# Edits to a minibinder against Anaerofustis dTTP/UTP pyrophosphatase

Target, the dTTP/UTP pyrophosphatase of Anaerofustis: MRKIILASASPRRKELLKLLDIDFDIIVSTCEEVFDEELSVYENLKNIAYSKAYDVFKDNGDNLVIGADTIVYLEGRVLLKPKDKDDARGMIKSLSGKTHSVISGISVITKEKSLKTAVETKVTFKELNDEEIEGYINTNEPYDKAGGYAVQGIAGKFISKIEGDYFNVVGLSISTLYDMLKEFR

Starting binder, 66 residues: MKLIKVIPIDDGDMALIFRDGDKKYQAYLAYDPDTDTFSVLGRNYPDSVTDEDFEAIAEDYRRRNY

Structure prediction before any mutation:
């Protein structure tokens, strides 16, 4: 069997990939992410996931390599990791009472072929008051998360609805990846 | 073989990038906060290099920077 490599620095994707009950290694991609404003968000995420996988694949060409990238997308804007507490406050305020998208790109590369796809999940926050927002941004959770929150963490209490794949919101749609991997049997 | 880069990862994990001649290799080190130790979860280096070598490098890095 061909060795599987996860080309991601995300501890959450490491844990999620274990749910497929497969052996894999982690080799972190070091390529720069390039977002092309001429392309849709979906095409960008597919291309970034592919680039991350390829960065590792080029030095591991006998392996199957998985790349992924995830964004929080609200009203035409990509919400990155907060720079500081004020940025986190603004992000959480903007998500309050609204439905946003969590969109992931996934790519699988082998010597013979490659696939890439994008997965979208809608997430709805309840209306948050200032005390809830201040309490949350004073924790450690926001500052290494796109959009300033983790669905599986402290912010879980703020989420009233998920439409789509929960694991996609955590960082990797394991059902989508499972189907993709069937194409490499 | 010479360490050329340490990539800190969320949750205390790290990736070590090193050079041996013209080739680059990587070791991914998972941090266990309960034991304050590292274990190798991914590598592309030859079997002649042991995981313990890279665990020691990660321990040393953490000691210097935390």
């Amino acid at each position: 069997m061909r060795k599987i490599i996860l080309a991601s620095a995300s501890p959450r994707r490491k844990e999620l990939l274990k749910l497929l009950d497969i052996d894999f290694d982690i080799i972190v991609s070091t390529c720069e992410e390039v977002f092309d404003e001429e392309l849709s968000v979906y095409e960008n995420l597919k291309n970034i996931a592919y680039s991350k996988a390829y960065d590792v694949f080029k030095d591991n060409g006998d392996n199957l390599v998985i790349g992924a990238d995830t964004i929080v997308y609200l009203e035409g804007r990509v919400l990155l990791k907060p720079k500081d507490k004020d940025d986190a406050r603004g992000m959480i305020k903007s998500l309050s009472g609204k439905t946003h998208s969590v969109i992931s790109g996934i790519s699988v590369i082998t010597k013979e072929k490659s696939l890439k796809t994008a997965v979208e999940t809608k997430v709805t926050f309840k209306e948050l008051n200032d005390e809830e927002i201040e309490g949350y941004i004073n924790t450690n959770e926001p500052y290494d998360k796109a959009g300033g929150y983790a669905v599986q963490g402290i912010a879980g209490k703020f989420i009233s609805k998920i439409e789509g794949d929960y694991f996609n919101v955590v960082g990797l749609s394991i059902s989508t990846l499972y189907d993709m991997l069937k194409e490499f049997r | 073989m010479k360490l050329i880069k340490v990539i800190p990862i969320d949750d205390g994990d790290m990736a070590l990038i090193f050079r041996d001649g013209d080739k680059k290799y990587q070791a991914y080190l998972a941090y266990d906060p309960d034991t304050d130790t590292f274990s190798v979860l991914g590598r592309n280096y030859p079997d002649s290099v042991t995981d313990e070598d890279f665990e020691a490098i990660a321990e040393d890095y953490r000691r210097r920077n935390y």

The site comprises the target stretch from Ile26 to Val28, largely strand, and a neighbouring patch from Ala9 to Lys14. The binder meets it with strands and loops, and binder Asp13 forms a salt bridge with target Lys14. All structures and binding outcomes here are computed, and none is measured. Each round edits the parent, meaning the best design so far.

Round 1. Binder isoleucine 9, resting against target Ala9 and Pro11, changes to glycine, and alanine 30, grazing target Lys14, to tyrosine. Against the parent, the pair is predicted to make a poorer binder. No reliable complex emerges. Lost packing or added bulk could be responsible.

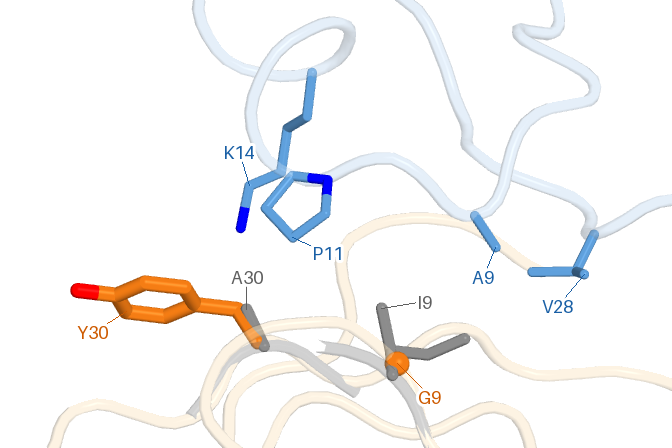
Isoleucine 9 to glycine and alanine 30 to tyrosine on the parent's pose, with old side chains gray, new ones orange, and target Ala9, Pro11, Lys14 and Val28 blue. Throughout, dashed lines are the polar contacts of just the one model drawn; some don't hold up in repeat predictions, and the text doesn't count them.

Round 2. Binder aspartate 10 changes to arginine. The aspartate touches target Pro11 and pairs with Arg12, but also lies against the like-charged Asp144. With this edit, the binder is expected to underperform the parent. Its placement is uncertain, and repulsion from Arg12 may outweigh any relief near Asp144.

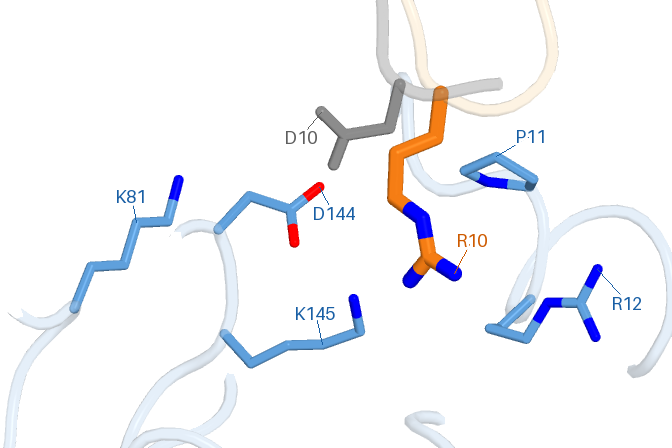
Aspartate 10 to arginine, with target Pro11, Arg12 and Asp144.

Round 3. Binder isoleucine 9, against target Ala9 and Pro11, changes to leucine. The variant probably binds worse, according to the prediction. Its contacts are unresolved, but as the two residues are isomers, shape or strand preference may matter beyond hydrophobicity.

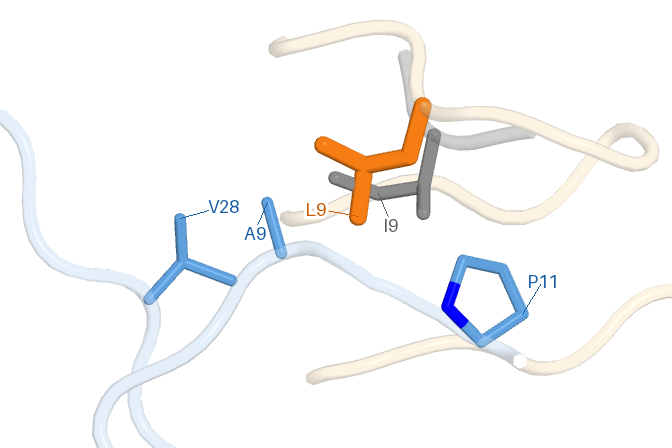
Isoleucine 9 to leucine, with target Ala9, Pro11 and Val28.

Round 4. Binder tyrosine 28, lying on target Ile26 and Val28, changes to methionine. The predicted affinity declines. No dependable pose results, perhaps because a flexible chain covers this hydrophobic surface less well than a ring.

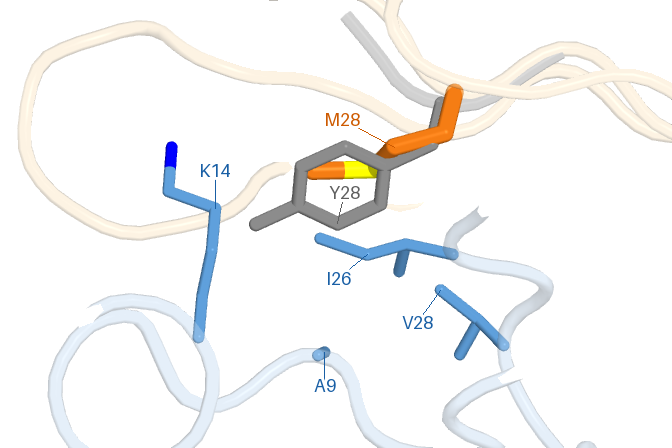
Tyrosine 28 to methionine, with target Ala9, Lys14, Ile26 and Val28.

Round 5. Binder isoleucine 9, against target Ala9 and Pro11, changes to phenylalanine, as does tyrosine 45, a loop residue without lasting target contact. In silico, affinity improves greatly, and the variant becomes the parent. Phe9 meets target Ala9 and Val28, while Phe45 stays off the interface. Binder Tyr28 gains contact with target Ala9 and a hydrogen bond to Lys14, and binder Leu41 settles against target Ile26. Binder Asp10 and Asp11 leave target Pro11, and the bridge to Arg12 is lost. The larger ring may seat the sheet better around Val28, although neither edit is tested alone.

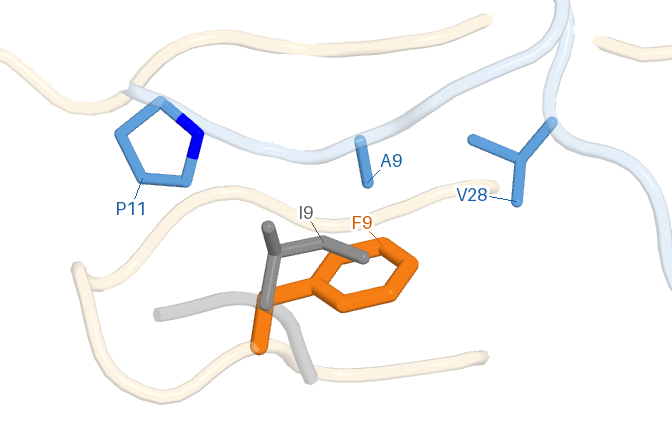
Isoleucine 9 to phenylalanine, with target Ala9, Pro11 and Val28.

Round 6. Binder leucine 41, which touches target Ile26 and pairs with it backbone to backbone, changes to glutamate. Judged against the parent, the modelled hold is firmer, and the edit is kept. Glu41 retains the backbone bond and forms a salt bridge with target Lys14, which loses its hydrogen bond to binder Tyr28. The gain may reflect the new charge or simply the removal of hydrophobic bulk beside the lysine.

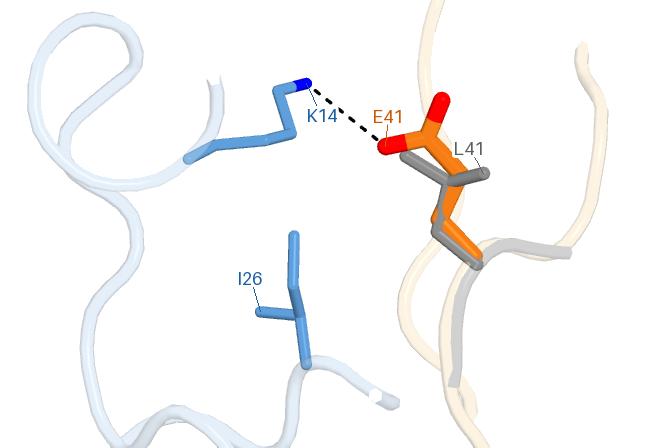
Leucine 41 to glutamate, with target Lys14 and Ile26.

Round 7. Binder phenylalanine 54, a helix residue with no persistent target contact, changes to leucine. The edit is predicted to make a better binder and is carried forward. Leu54 also stays off the target, so the contacts offer no explanation.

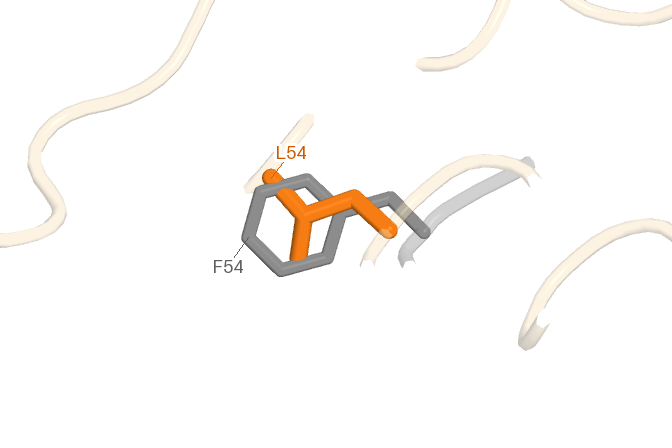
Phenylalanine 54 to leucine, with no target residue close enough to draw.

Round 8. Binder arginine 43, which makes backbone hydrogen bonds to target Lys3 and Asp25, changes to tyrosine. As long as this edit is included, the binder is expected to fall far below the parent. Only the Lys3 bond survives. A positive side chain plausibly helps hold this strand near the acidic Asp25.

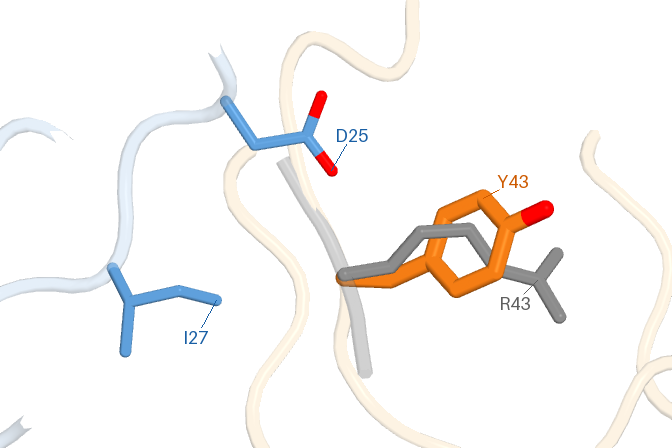
Arginine 43 to tyrosine, with target Asp25 and Ile27.

Round 9. Binder isoleucine 17, brushing target Thr30, changes to glutamine, and glutamate 41, bonded to target Lys14 and Ile26, to aspartate. The prediction is that this variant probably binds worse. These contacts all persist and so do not explain the loss. Both new residues suit strands less well, which may contribute.

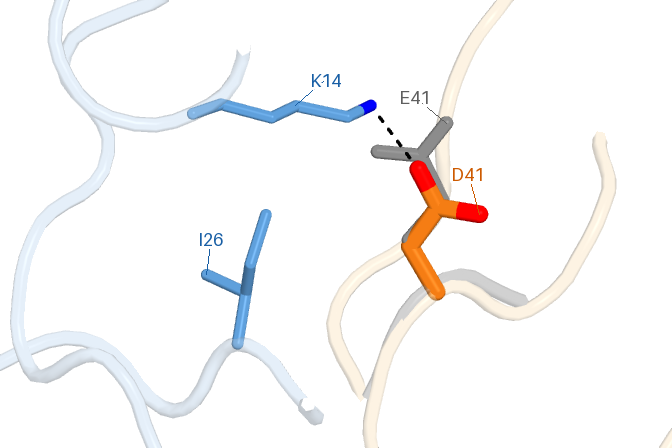
Glutamate 41 to aspartate, with target Lys14 and Ile26.

Round 10. Binder asparagine 44, a loop residue touching target Ile27 and hydrogen-bonded to Asn60, changes to tryptophan. The computed affinity declines sharply. The binder has no clear placement, and the large ring probably crowds a spot suited to a small polar group.

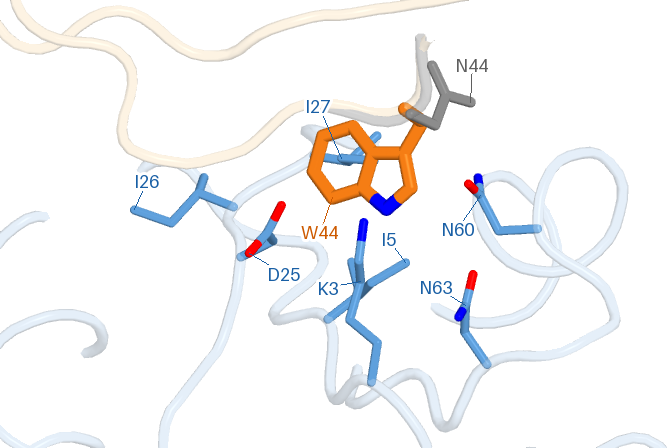
Asparagine 44 to tryptophan on the parent's pose, with target Asp25, Ile27 and Asn60.

Round 11. Binder glutamate 41, partner of target Lys14 and Ile26, changes to lysine, and glycine 42, skimming target Asp25 and Ile26, to isoleucine. In silico, affinity drops far below the parent's. The pose is unresolved. Repulsion from Lys14, obstruction of the strand pairing, or both could be the cause.

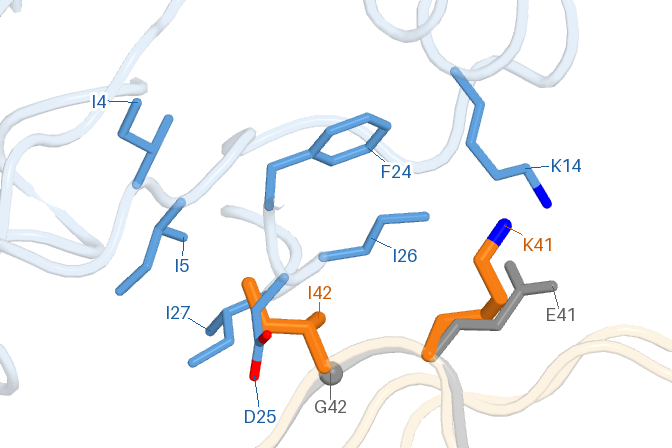
Glutamate 41 to lysine and glycine 42 to isoleucine on the parent's pose, with target Lys14, Asp25 and Ile26.

Round 12. From the same contacts, binder glutamate 41 changes to asparagine and glycine 42 to phenylalanine. The predicted hold is much looser than the parent's. Again no reliable complex forms, now without a charge reversal. This casts suspicion on bulk at position 42, though it does not isolate it.

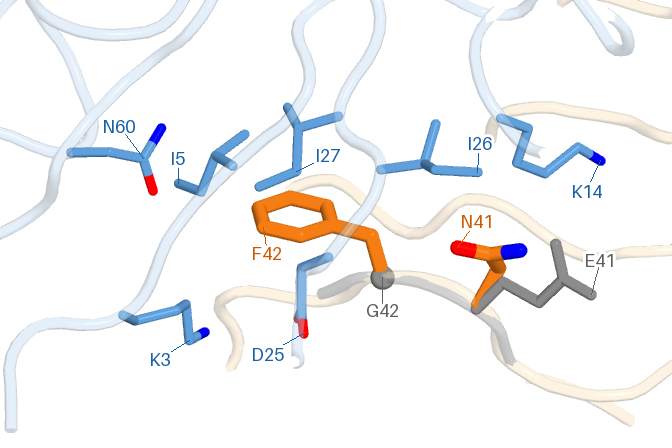
Glutamate 41 to asparagine and glycine 42 to phenylalanine on the parent's pose, with target Lys14, Asp25 and Ile27.

Round 13. Binder alanine 15 changes to aspartate and lysine 24 to arginine. The old residues lightly contact target Val28 and Asp59, respectively. Together the edits are predicted to make a far poorer binder. The new contacts are uncertain. A carboxylate beside hydrophobic Val28 could be costly, but the arginine may contribute too.

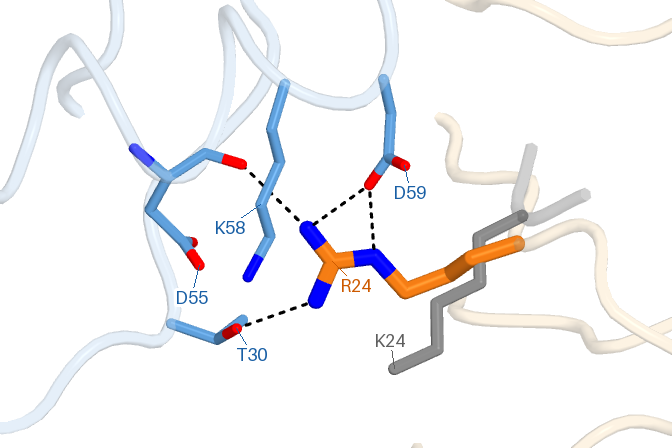
Lysine 24 to arginine, with target Asp55, Lys58 and Asp59.

Round 14. Binder glutamate 41, bonded to target Lys14 and Ile26, changes to alanine. With this edit, the binder is expected to track the parent closely, and the parent is retained. Ala41 keeps the backbone bond, while target Lys14 gains a salt bridge to binder Asp11 and a hydrogen bond to binder Tyr28. The glutamate's bridge thus appears replaceable.

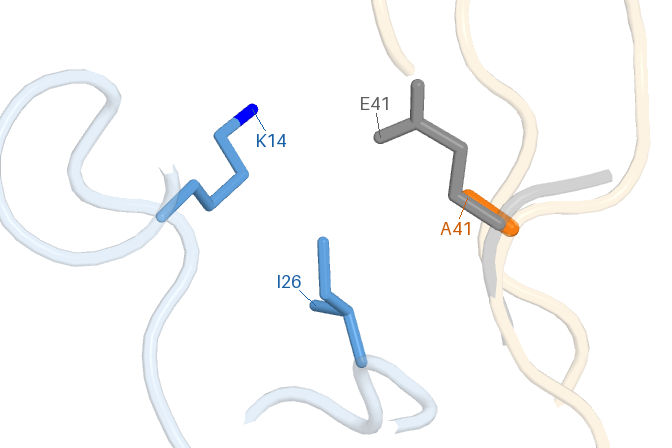
Glutamate 41 to alanine, with target Lys14 and Ile26.

Round 15. Binder lysine 24, just within reach of target Asp59, changes to isoleucine. As modelled, the variant probably binds far worse. Ile24 makes no lasting target contact. So marginal a contact hardly explains the drop, although longer-range attraction to Asp59 may matter.

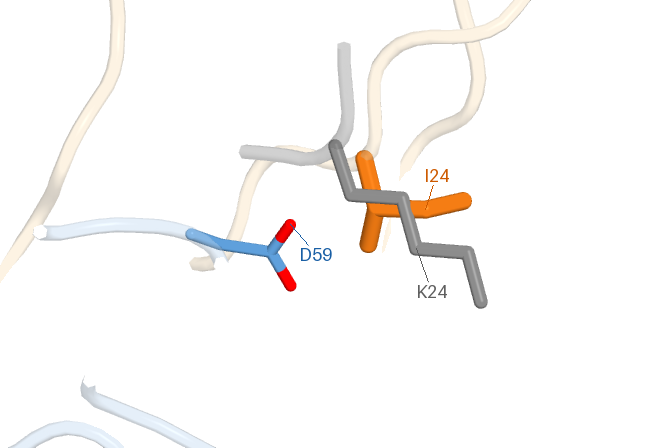
Lysine 24 to isoleucine, with target Asp59.

Round 16. Binder tyrosine 28, now covering target Ala9, Ile26 and Val28, changes to arginine. The predicted affinity declines steeply. No trustworthy pose is found. Like methionine, arginine lacks the ring, and its charge likely suits this hydrophobic patch poorly.

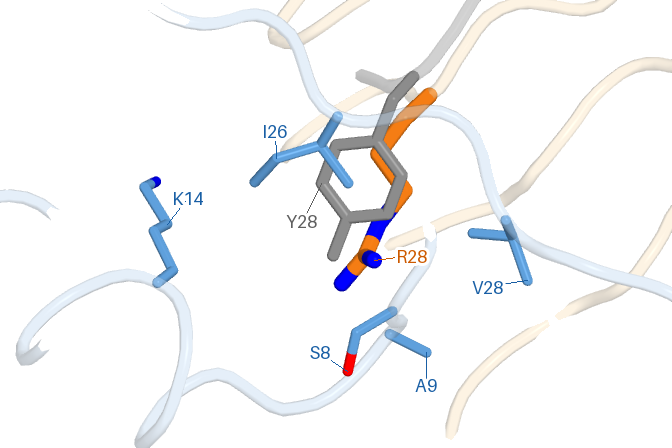
Tyrosine 28 to arginine, with target Ala9, Lys14, Ile26 and Val28.

Round 17. Binder glutamate 41, partner of target Lys14 and Ile26, changes to leucine, and asparagine 44, against target Ile27 and Asn60, to methionine. In silico, affinity falls far short of the parent's. The binder's position is unsettled. The pair undoes round 6 and removes the amide beside Asn60, and either could contribute.

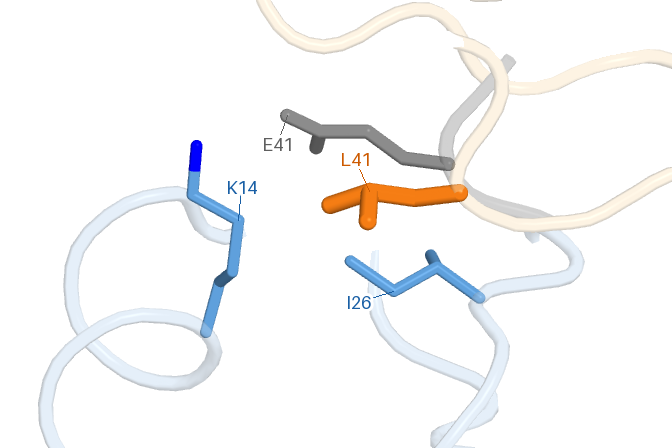
Glutamate 41 to leucine, with target Lys14 and Ile26.

The best design carries isoleucine 9 to phenylalanine, leucine 41 to glutamate, tyrosine 45 to phenylalanine and phenylalanine 54 to leucine. It is predicted to bind far better than the start, with a confidently modelled interface.

Final binder: MKLIKVIPFDDGDMALIFRDGDKKYQAYLAYDPDTDTFSVEGRNFPDSVTDEDLEAIAEDYRRRNY

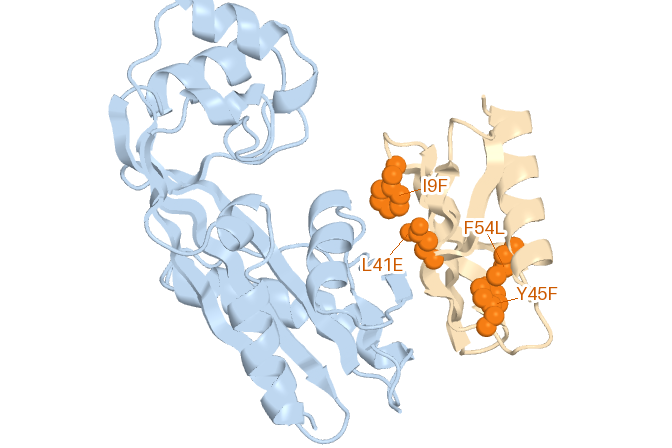
The final complex, with the target pale blue, the binder pale orange and the side chains that differ from the start as orange spheres.

For this target, the predictions favor a hydrophobic centre beside a paired strand. Binder Tyr28 and Phe9 lay aromatic rings over target Ala9 and Val28, with Tyr28 also covering Ile26, although Phe9 is tested only alongside Phe45. Binder Gln26 hydrogen-bonds to the backbone of target Val28, and binder Asp13 pairs with target Lys14, but neither is varied. Binder position 41 bonds to the backbone of target Ile26 and accepts glutamate or alanine about equally.

At the rim, the predictions favor binder Arg43 near target Asp25, binder Asn44 near target Asn60 and binder Lys24 near target Asp59, with Leu54 preferred away from the interface. In the binder, they disfavor losing the ring at 28, leucine at 9 or 41, arginine at 10 and tryptophan at 44. Paired edits suggest, less firmly, avoiding bulk at 42, positive charge at 41 and an acid at 15.